The starting design was a nanobody (VHH) modelled against the capsule biosynthesis protein CapG from Flavobacteriaceae, of which the target sequence may be a single domain.

Target: MSGSAYARFKGVIVGNNCRIITKEFGTEPWLIEIGNNVTITHGVKILTHDGSTWLFNDEKGRRFLYKKVKIGNNVFIGVNSVIMPGVIIEDKVVIAAGTIVTKSIPKGVIVGGNPVKILGLYEDYEKNVLENYVSKENMDFSLSYKNRINKVVDESSKQYITIDG

Starting design: QVQLQESGGGLVQPGGSLTLSCAASGYTENILTMGWFRQAPGKENEGVAAINLVIDRITYADSVKGRFTISRDNAKDTVYLRMNSLKPEDTAIYYCASLDYIEEADELKIYWGQGTQVTVSS

Computed backbone of the complex, before any changes:
């Protein structure tokens, strides 16, 4: 069963051309809307209520918070990210792995971290990818999988973190 | 807590029709979605049609749109899948499924029926 079909059965509104790998939509999946050309990877959690309010009670009883989550078009959400209730993710957004999305994300950015922050522009990242990454055309599909990958491995390393940032 | 009983499967010629039914019993008050899945030999389980009761949405797999119709009676304990213009590729075991909110566990759970065989012989 495709991930989109699973999500739709749960009540999530899902557009076209999506890769929905996560199975975790909580107890109010009908509050989630996902646009077109969206990839949501393993371990991503989309939250639609605030359970911490259970701790607080008075003569009026407990309080509740339920909020929708809306994800636009052309969005990639990296592994193990958490989307908080009420977040809107606009079009053309990349969310890095392990991001805690506590605020809505405007169109055209790359974000990451906890708390979430803007790391760069989608357009700049797109340009760099198209210009500098190995294309499908340059992959040798006549080779075994291991040999095909080993020919195109990028041997450079990530920059070291610095004390000044 | 919820039991699902399918009926209506069988052997039919291409172009024919069948109607499947699925009766839910037990604790049915927290059902959020009811629907049909199918599994052909050697293939993965495929969603066919569903009624999401919370947002009043019916969905169909592209392969069955225009040929299959899902419906639910006013008592909301039984769903039907009317299958028209059947093709050999519709041959599969058809399963009823419900998505239920389980209050004591505060979670959603999917319940499955036993399945009913539909065979479209060419």
């Amino acid at each position: 069963m495709s991930g989109s079909a699973y999500a739709r059965f749960k009540g999530v509104i899902v557009g076209n051309n999506c890769r929905i790998i996560t199975k975790e939509f909580g107890t109010e999946p009908w509050l989630i809307e996902i646009g077109n050309n969206v990839t949501i990877t393993h371990g991503v959690k989309i939250l639609t209520h605030d359970g911490s309010t259970w701790l607080f009670n008075d003569e009026k009883g407990r309080r509740f918070l339920y909020k929708k989550v809306k994800i636009g078009n052309n969005v990639f959400i990296g592994v193990n990210s958490v989307i908080m209730p009420g977040v809107i993710i606009e079009d053309k957004v990349v969310i890095a792995a392990g991001t805690i999305v506590t605020k809505s994300i405007p169109k055209g950015v790359i974000v990451g971290g906890n708390p979430v922050k803007i790391l760069g522009l989608y357009e700049d990242y797109e340009k760099n990818v198209l210009e500098n990454y190995v294309s499908k055309e340059n992959m040798d599909f006549s080779l075994s999988y291991k040999n095909r990958i080993n020919k195109v491995v990028d041997e450079s390393s990530k920059q070291y973190i610095t004390i000044d940032g | 807590q919820v039991q699902l009983q399918e009926s209506g499967g069988g052997l039919v010629q291409p172009g024919g029709s069948l109607t499947l039914s699925c009766a839910a019993s037990g604790y049915t008050e927290n059902i959020l979605t009811m629907g049909w899945f199918r599994q052909a030999p050697g293939k993965e389980n495929e969603g066919v049609a569903a009624i999401n009761l919370v947002i009043d949405r019916i969905t169909y797999a592209d392969s069955v749109k225009g040929r299959f119709t899902i419906s639910r009676d006013n008592a909301k304990d039984t769903v039907y899948l009317r299958m028209n213009s059947l093709k050999p590729e519709d041959t599969a075991i058809y399963y009823c499924a419900s998505l239920d909110y389980i209050e004591e566990a505060d979670e959603l759970k999917i319940y499955w029926g036993q399945g009913t065989q539909v065979t479209v012989s060419s």

Residues are numbered sequentially along each chain, not by an antibody scheme. The binder sat around the target's F9, surrounding it with T33 from CDR1, F37 from the framework, A50 from CDR2, and A97, L99 and I110 from CDR3. Its V54 and I55 lay against the target's W30, its Y101 and L108 met the target's T27, and its framework residue N45 shared a backbone hydrogen bond with the target's M1.

All structures and changes in binding described here were predicted, not measured. Each candidate was made from, and compared with, the parent sequence, meaning the best design up to that point.

## Candidate 1: A50D

The binder's A50, in CDR2, rested against the target's F9. Replacing it with aspartate was expected to hurt, and the parent sequence stayed. The model could not place this candidate reliably, but a charge beside an aromatic ring would probably be costly to bury.

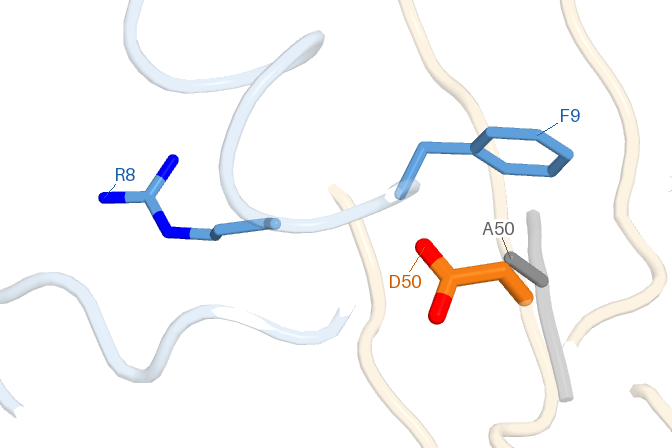
A50D beside the target's R8 and F9, with the old side chain in gray, the new one in orange and target residues in blue. Dashes in these pictures mark polar contacts in a single prediction; the discussion ignores those that don't recur across predictions.

## Candidate 2: Y101G

This mutation removed a CDR3 side chain that lay against the target's T27. By the model, the candidate was less likely to bind, and it was dropped. No dependable structure emerged. Glycine may have both given up the contact and loosened the loop.

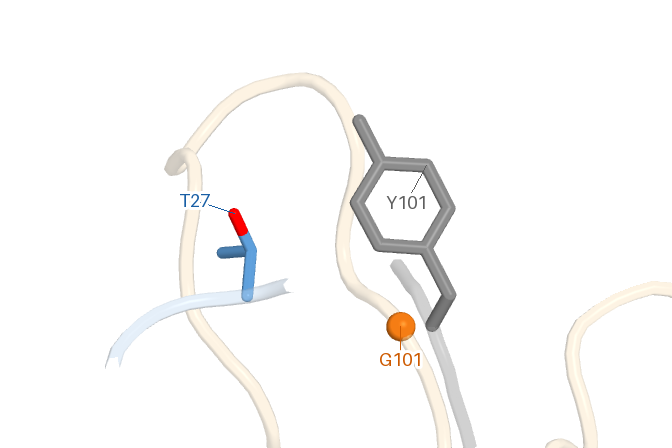
Y101G next to the target's T27.

## Candidate 3: L99N

In CDR3, L99 touched the target's F9 and K10. With asparagine there, the modelled interaction got stronger, and this became the parent sequence.

N99 kept both contacts and added a hydrogen bond to the K10 backbone. Elsewhere, the binder's N52 gained a hydrogen bond to the backbone of the target's G11, and its I55 shifted from the target's W30 to I13. The amide probably helped by satisfying a backbone group that leucine could only cover.

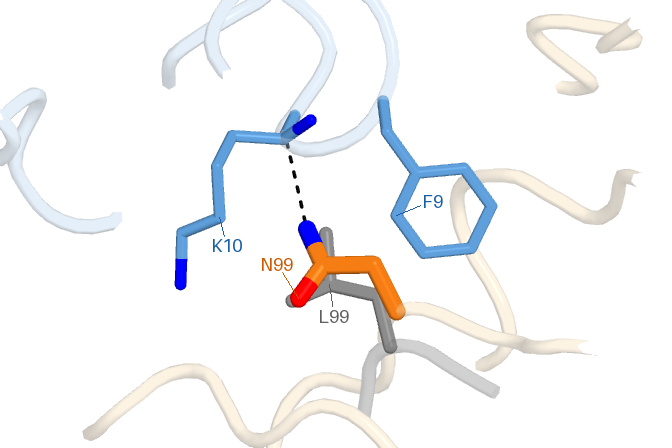
L99N with the target's F9 and K10.

## Candidate 4: S98D+L108I

Both mutations fell in CDR3, where S98 only grazed the target's F9 and L108 lay across its K10, T27 and P29. The candidate was expected to be a weaker binder and was not kept.

D98 remained marginal, while I108 held T27 and P29 but lost K10, which gained a hydrogen bond from the binder's N99. Either the new charge or the altered branching could have been responsible.

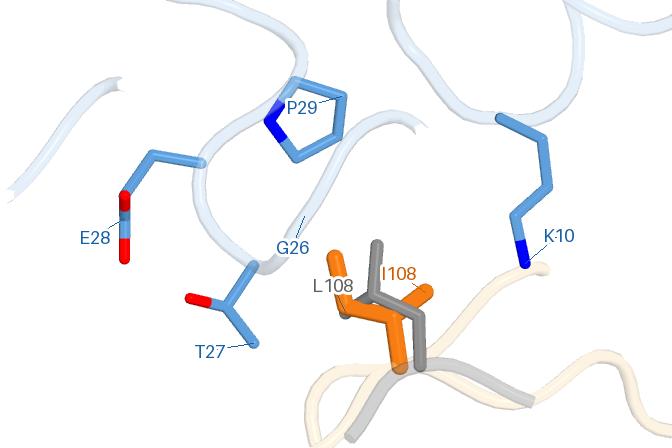
L108I among the target's K10, T27 and P29.

## Candidate 5: L32Y+T33S+M34F

Within CDR1, L32 leaned on the target's W30, T33 touched its F9 and hydrogen-bonded to that residue's backbone, and M34 hardly reached F9. Changing all three was expected to hurt badly, so the parent sequence stood. The binding geometry was uncertain. Two new aromatic rings may have crowded the loop, though no mutation was tested alone.

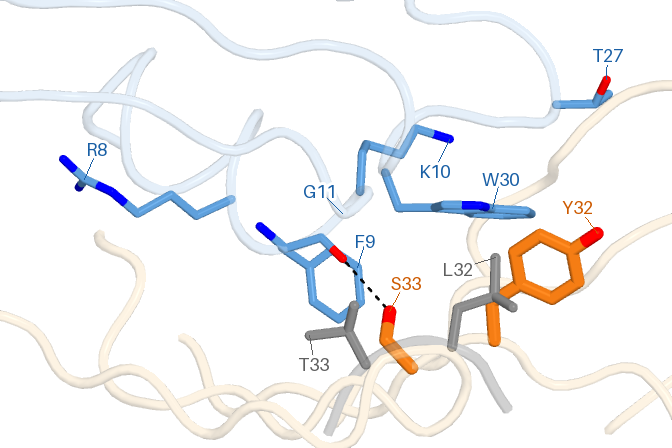
T33S and L32Y near the target's F9 and W30.

## Candidate 6: L108N

Here the binder's L108, which touched the target's K10, T27 and P29, became asparagine. The mutation was expected to help and was carried forward.

N108 stayed against T27, gave up the other two contacts and hydrogen-bonded to the backbone of the target's G26. The binder's L32 reached P29, while its N99 lost contact with the target's F9. This target loop seemed to suit a polar partner for its backbone better than a hydrophobic cover.

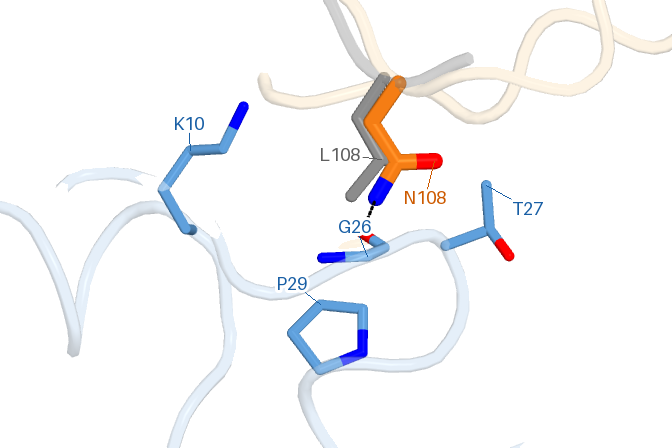
L108N with the target's K10, G26, T27 and P29.

## Candidate 7: T59Q+N99D

T59 in CDR2 touched the target's R8, and the binder's N99 lay against the target's K10, bonded to its backbone. The modelled interaction got much weaker, and the pair was discarded.

Q59 added a hydrogen bond to the R8 backbone, and D99 formed a salt bridge with K10 but lacked the backbone bond. The binder's N52 also lost its bond to the target's G11. Aspartate cannot donate a hydrogen bond as asparagine can, which may have mattered more than the charge pairing, although T59Q could also have contributed.

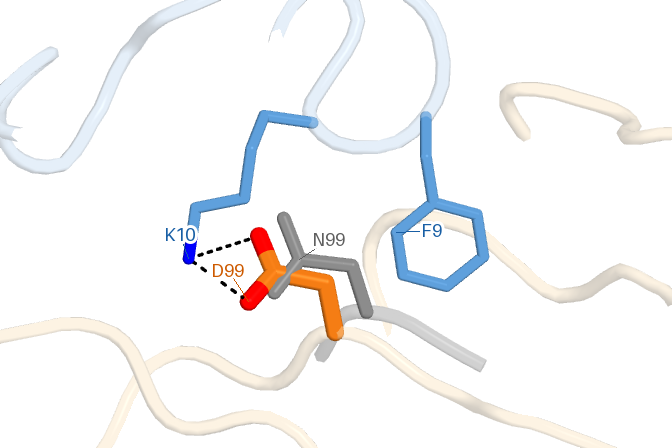
N99D beside the target's F9 and K10.

## Candidate 8: V54P

Proline replaced a CDR2 valine that rested on the target's W30. The model rated this candidate far less likely to bind, and valine stayed.

P54 still touched W30, but the binder's L32, N52 and T59 lost their respective interactions with the target's P29, G11 and R8. Proline's constrained backbone probably reshaped CDR2 and disturbed its neighbours.

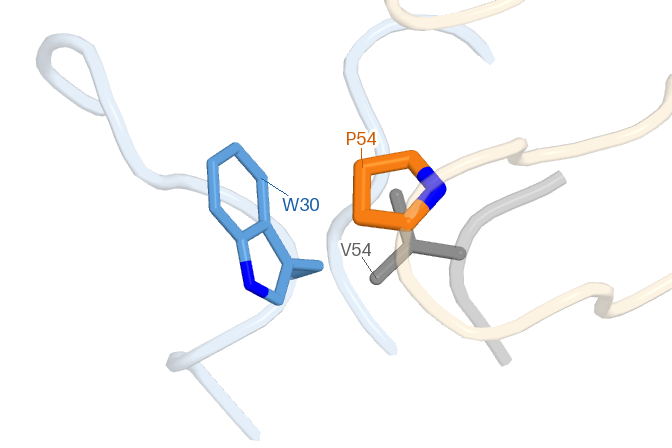
V54P against the target's W30.

## Candidate 9: L32I+T33S+N52V

The binder's L32 touched the target's P29 and W30, its T33 touched and hydrogen-bonded to the target's F9, and its N52 bonded to the target's G11 backbone. The triple mutant was expected to be a stronger binder and became the parent sequence.

I32 kept both contacts, S33 kept only the backbone bond, and V52 lay against G11 without bonding to it. The binder's A50, I55 and R57 picked up contacts with the target's F9, W30 and I13, respectively. CDR2 may have settled more snugly, but no single mutation could be credited.

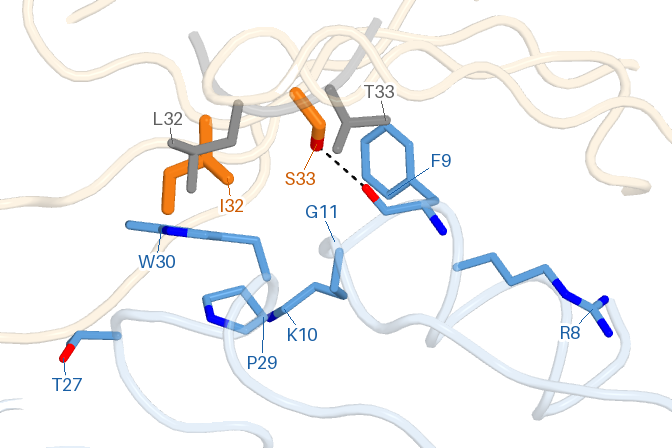
L32I and T33S with the target's F9, P29 and W30.

## Candidate 10: V52H

The binder's new V52 sat against the target's G11. Histidine in its place was expected to hurt greatly and was rejected.

H52 touched both G11 and the target's W30, and the binder's N99 gained a hydrogen bond to the target's K10. These contacts did not explain the result. The larger, polar ring may simply have fitted poorly.

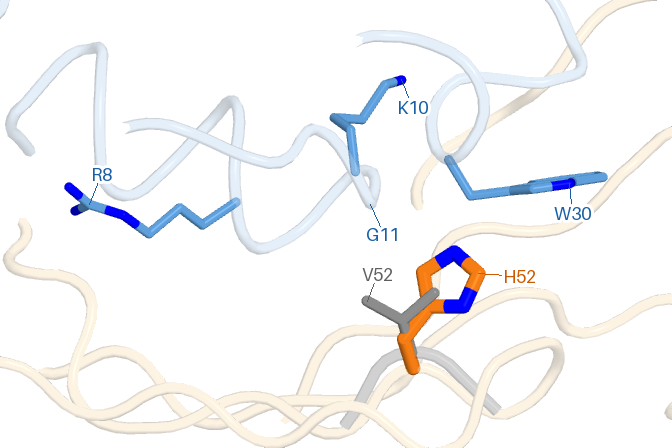
V52H near the target's G11 and W30.

## Candidate 11: V52F+N108L

This candidate enlarged the binder's V52, next to the target's G11, and restored leucine at N108, which had bonded to the target's G26 backbone and touched T27. It was expected to be a much weaker binder and was set aside. Without a trustworthy structure, the likely causes could only be inferred from the single mutations: excess bulk at 52 and a lost hydrogen bond at 108.

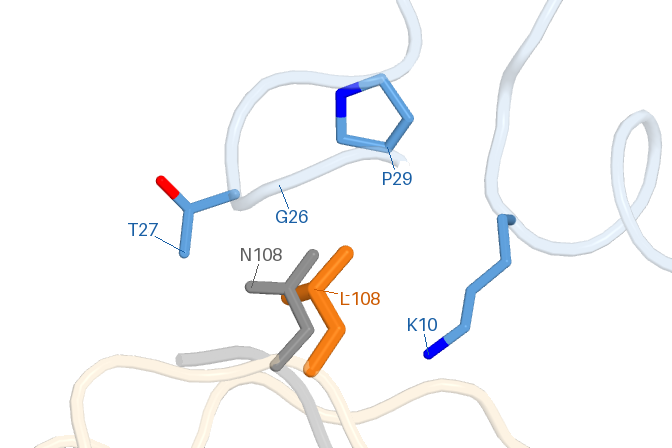
N108L beside the target's G26 and T27.

## Candidate 12: E29K+S33N+N108L

E29 in CDR1 had no consistent target partner, whereas the binder's S33 and N108 hydrogen-bonded to the target's backbone at F9 and G26. Binding became far less likely, by the model, and the parent sequence was retained. No reliable arrangement was found. The return to leucine at 108 probably contributed, but its share could not be separated from those of the CDR1 mutations.

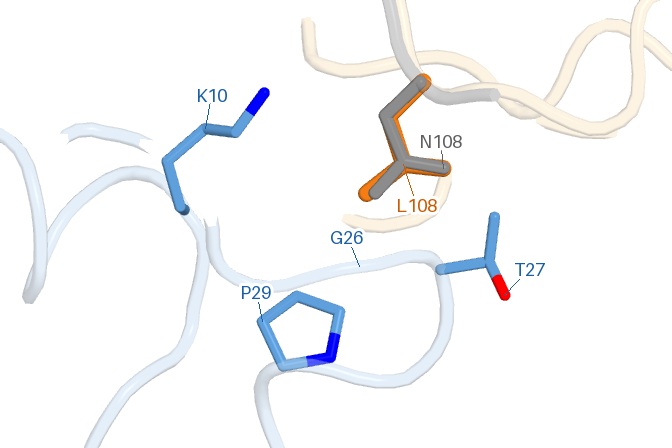
N108L among the target's K10, G26, T27 and P29.

## Candidate 13: A97Y+N99I

A97 and N99 in CDR3 both touched the target's F9 in the parent sequence, and N99 also touched its K10 and bonded to that backbone. Together the mutations weakened the modelled interaction sharply, and neither was kept.

Y97 hydrogen-bonded to the F9 backbone, but the binder's S33 lost its own bond there and its F37 lost contact with F9. I99 merely touched K10. Tyrosine may have crowded the pocket around F9, while isoleucine had no polar group to offer.

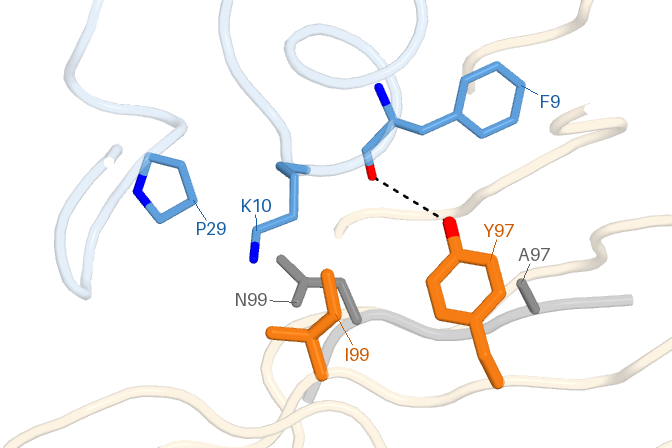
N99I and A97Y with the target's F9, K10 and P29.

## Candidate 14: R57F+N99Y

R57 in CDR2 hydrogen-bonded to the target's backbone at G11 and V12 and lay against its I13. The binder's N99 touched the target's F9 and K10 and bonded to the K10 backbone. Making both aromatic was expected to hurt, so the parent sequence stayed.

F57 had no lasting contact, and Y99 touched F9 and K10 without the hydrogen bond. Lost backbone bonds at either site plausibly accounted for the decline.

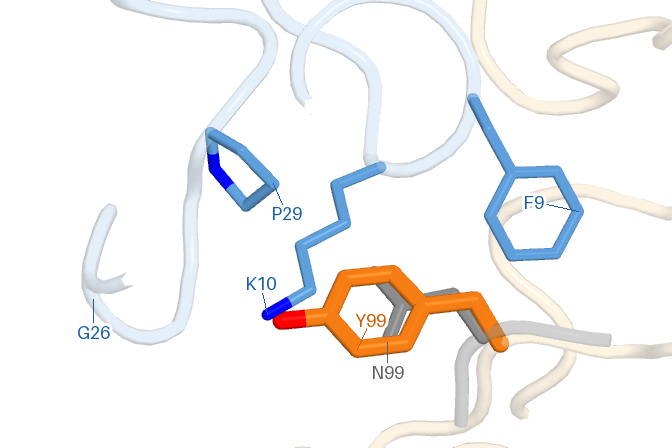
N99Y near the target's F9 and K10.

## Candidate 15: S33R+G35Y

In CDR1, S33 bonded to the backbone of the target's F9, which G35 only brushed. The candidate was much less likely to bind, by the model, and went no further. Its placement was uncertain, but two large side chains probably left too little room for F9.

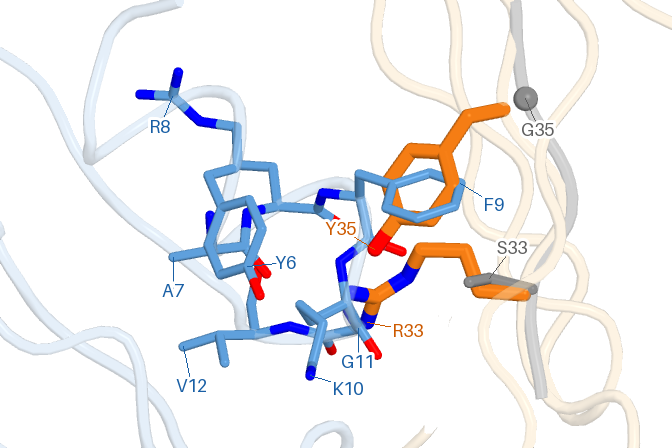
S33R and G35Y laid onto the parent sequence's pose, near the target's R8, F9 and K10.

## Candidate 16: D106T+I110V

In CDR3, D106 skimmed the target's T27 and H49, and I110 touched its Y6, F9 and K10. The modelled interaction got stronger, and both mutations entered the parent sequence.

T106 stayed peripheral, and V110 touched only F9. K10 gained a hydrogen bond from the binder's N99 and a salt bridge with its E107, although E107 also came near the like-charged E24 of the target. Trimming position 110 may have freed K10, or removing the charge at 106 may have let E107 move in.

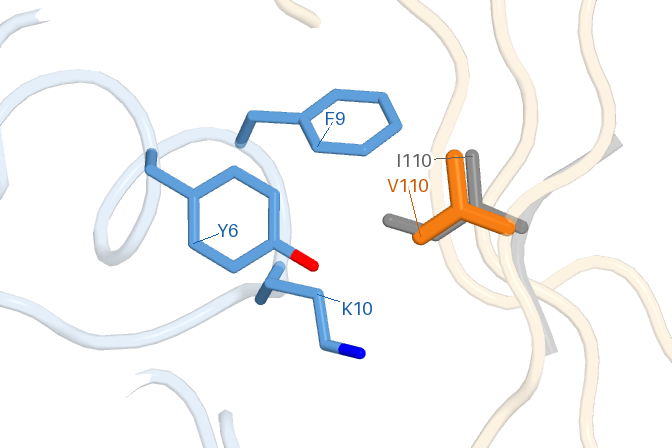
I110V with the target's Y6, F9 and K10.

## Candidate 17: S33N

The binder's S33, hydrogen-bonded to the target's F9 backbone, was changed alone. The result was expected to be a far weaker binder, and serine stayed.

N33 kept the bond, and the binder's E107 no longer lay close to the target's E24, so the contacts offered no explanation. Asparagine may have been too large for a site that accommodated serine and threonine.

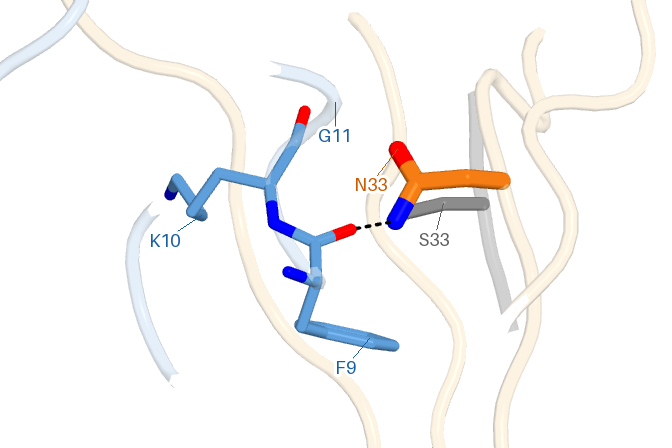
S33N beside the target's F9, K10 and G11.

## The final design and what the predictions favored

Candidate 16 was the best overall and was expected to be a much stronger binder than the starting design. It carried L32I+T33S+N52V+L99N+D106T+L108N+I110V, and its interface was predicted with confidence.

Final design: QVQLQESGGGLVQPGGSLTLSCAASGYTENIISMGWFRQAPGKENEGVAAIVLVIDRITYADSVKGRFTISRDNAKDTVYLRMNSLKPEDTAIYYCASNDYIEEATENKVYWGQGTQVTVSS

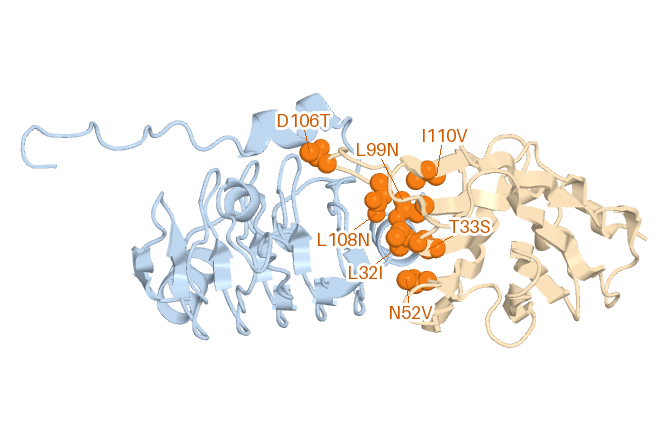
The whole final complex, with the target in pale blue, the binder in pale orange and side chains that differ from the start as orange spheres.

The predictions favored a close-fitting hydrophobic pocket for the target's F9, built from the binder's F37 and the small A50, A97 and V110, with S33 bonding to the F9 backbone. Nearby, they favored the aliphatic I32, V54 and I55 against the target's W30, a compact V52 against its G11, and Y101 against its T27.

Along the target's backbone they favored neutral polar partners. Asparagines at binder positions 99 and 108 were each expected to help alone, and in the final model they bonded to the target's backbone at K10 and T27. The binder's E107 paired with K10, though it was never varied.

The predictions disfavored aspartate at binder position 50, histidine at 52, asparagine at 33, proline at 54 and glycine at 101. Combined mutations also argued, less directly, against bulk at 35 or 97 and against replacing R57 or N99.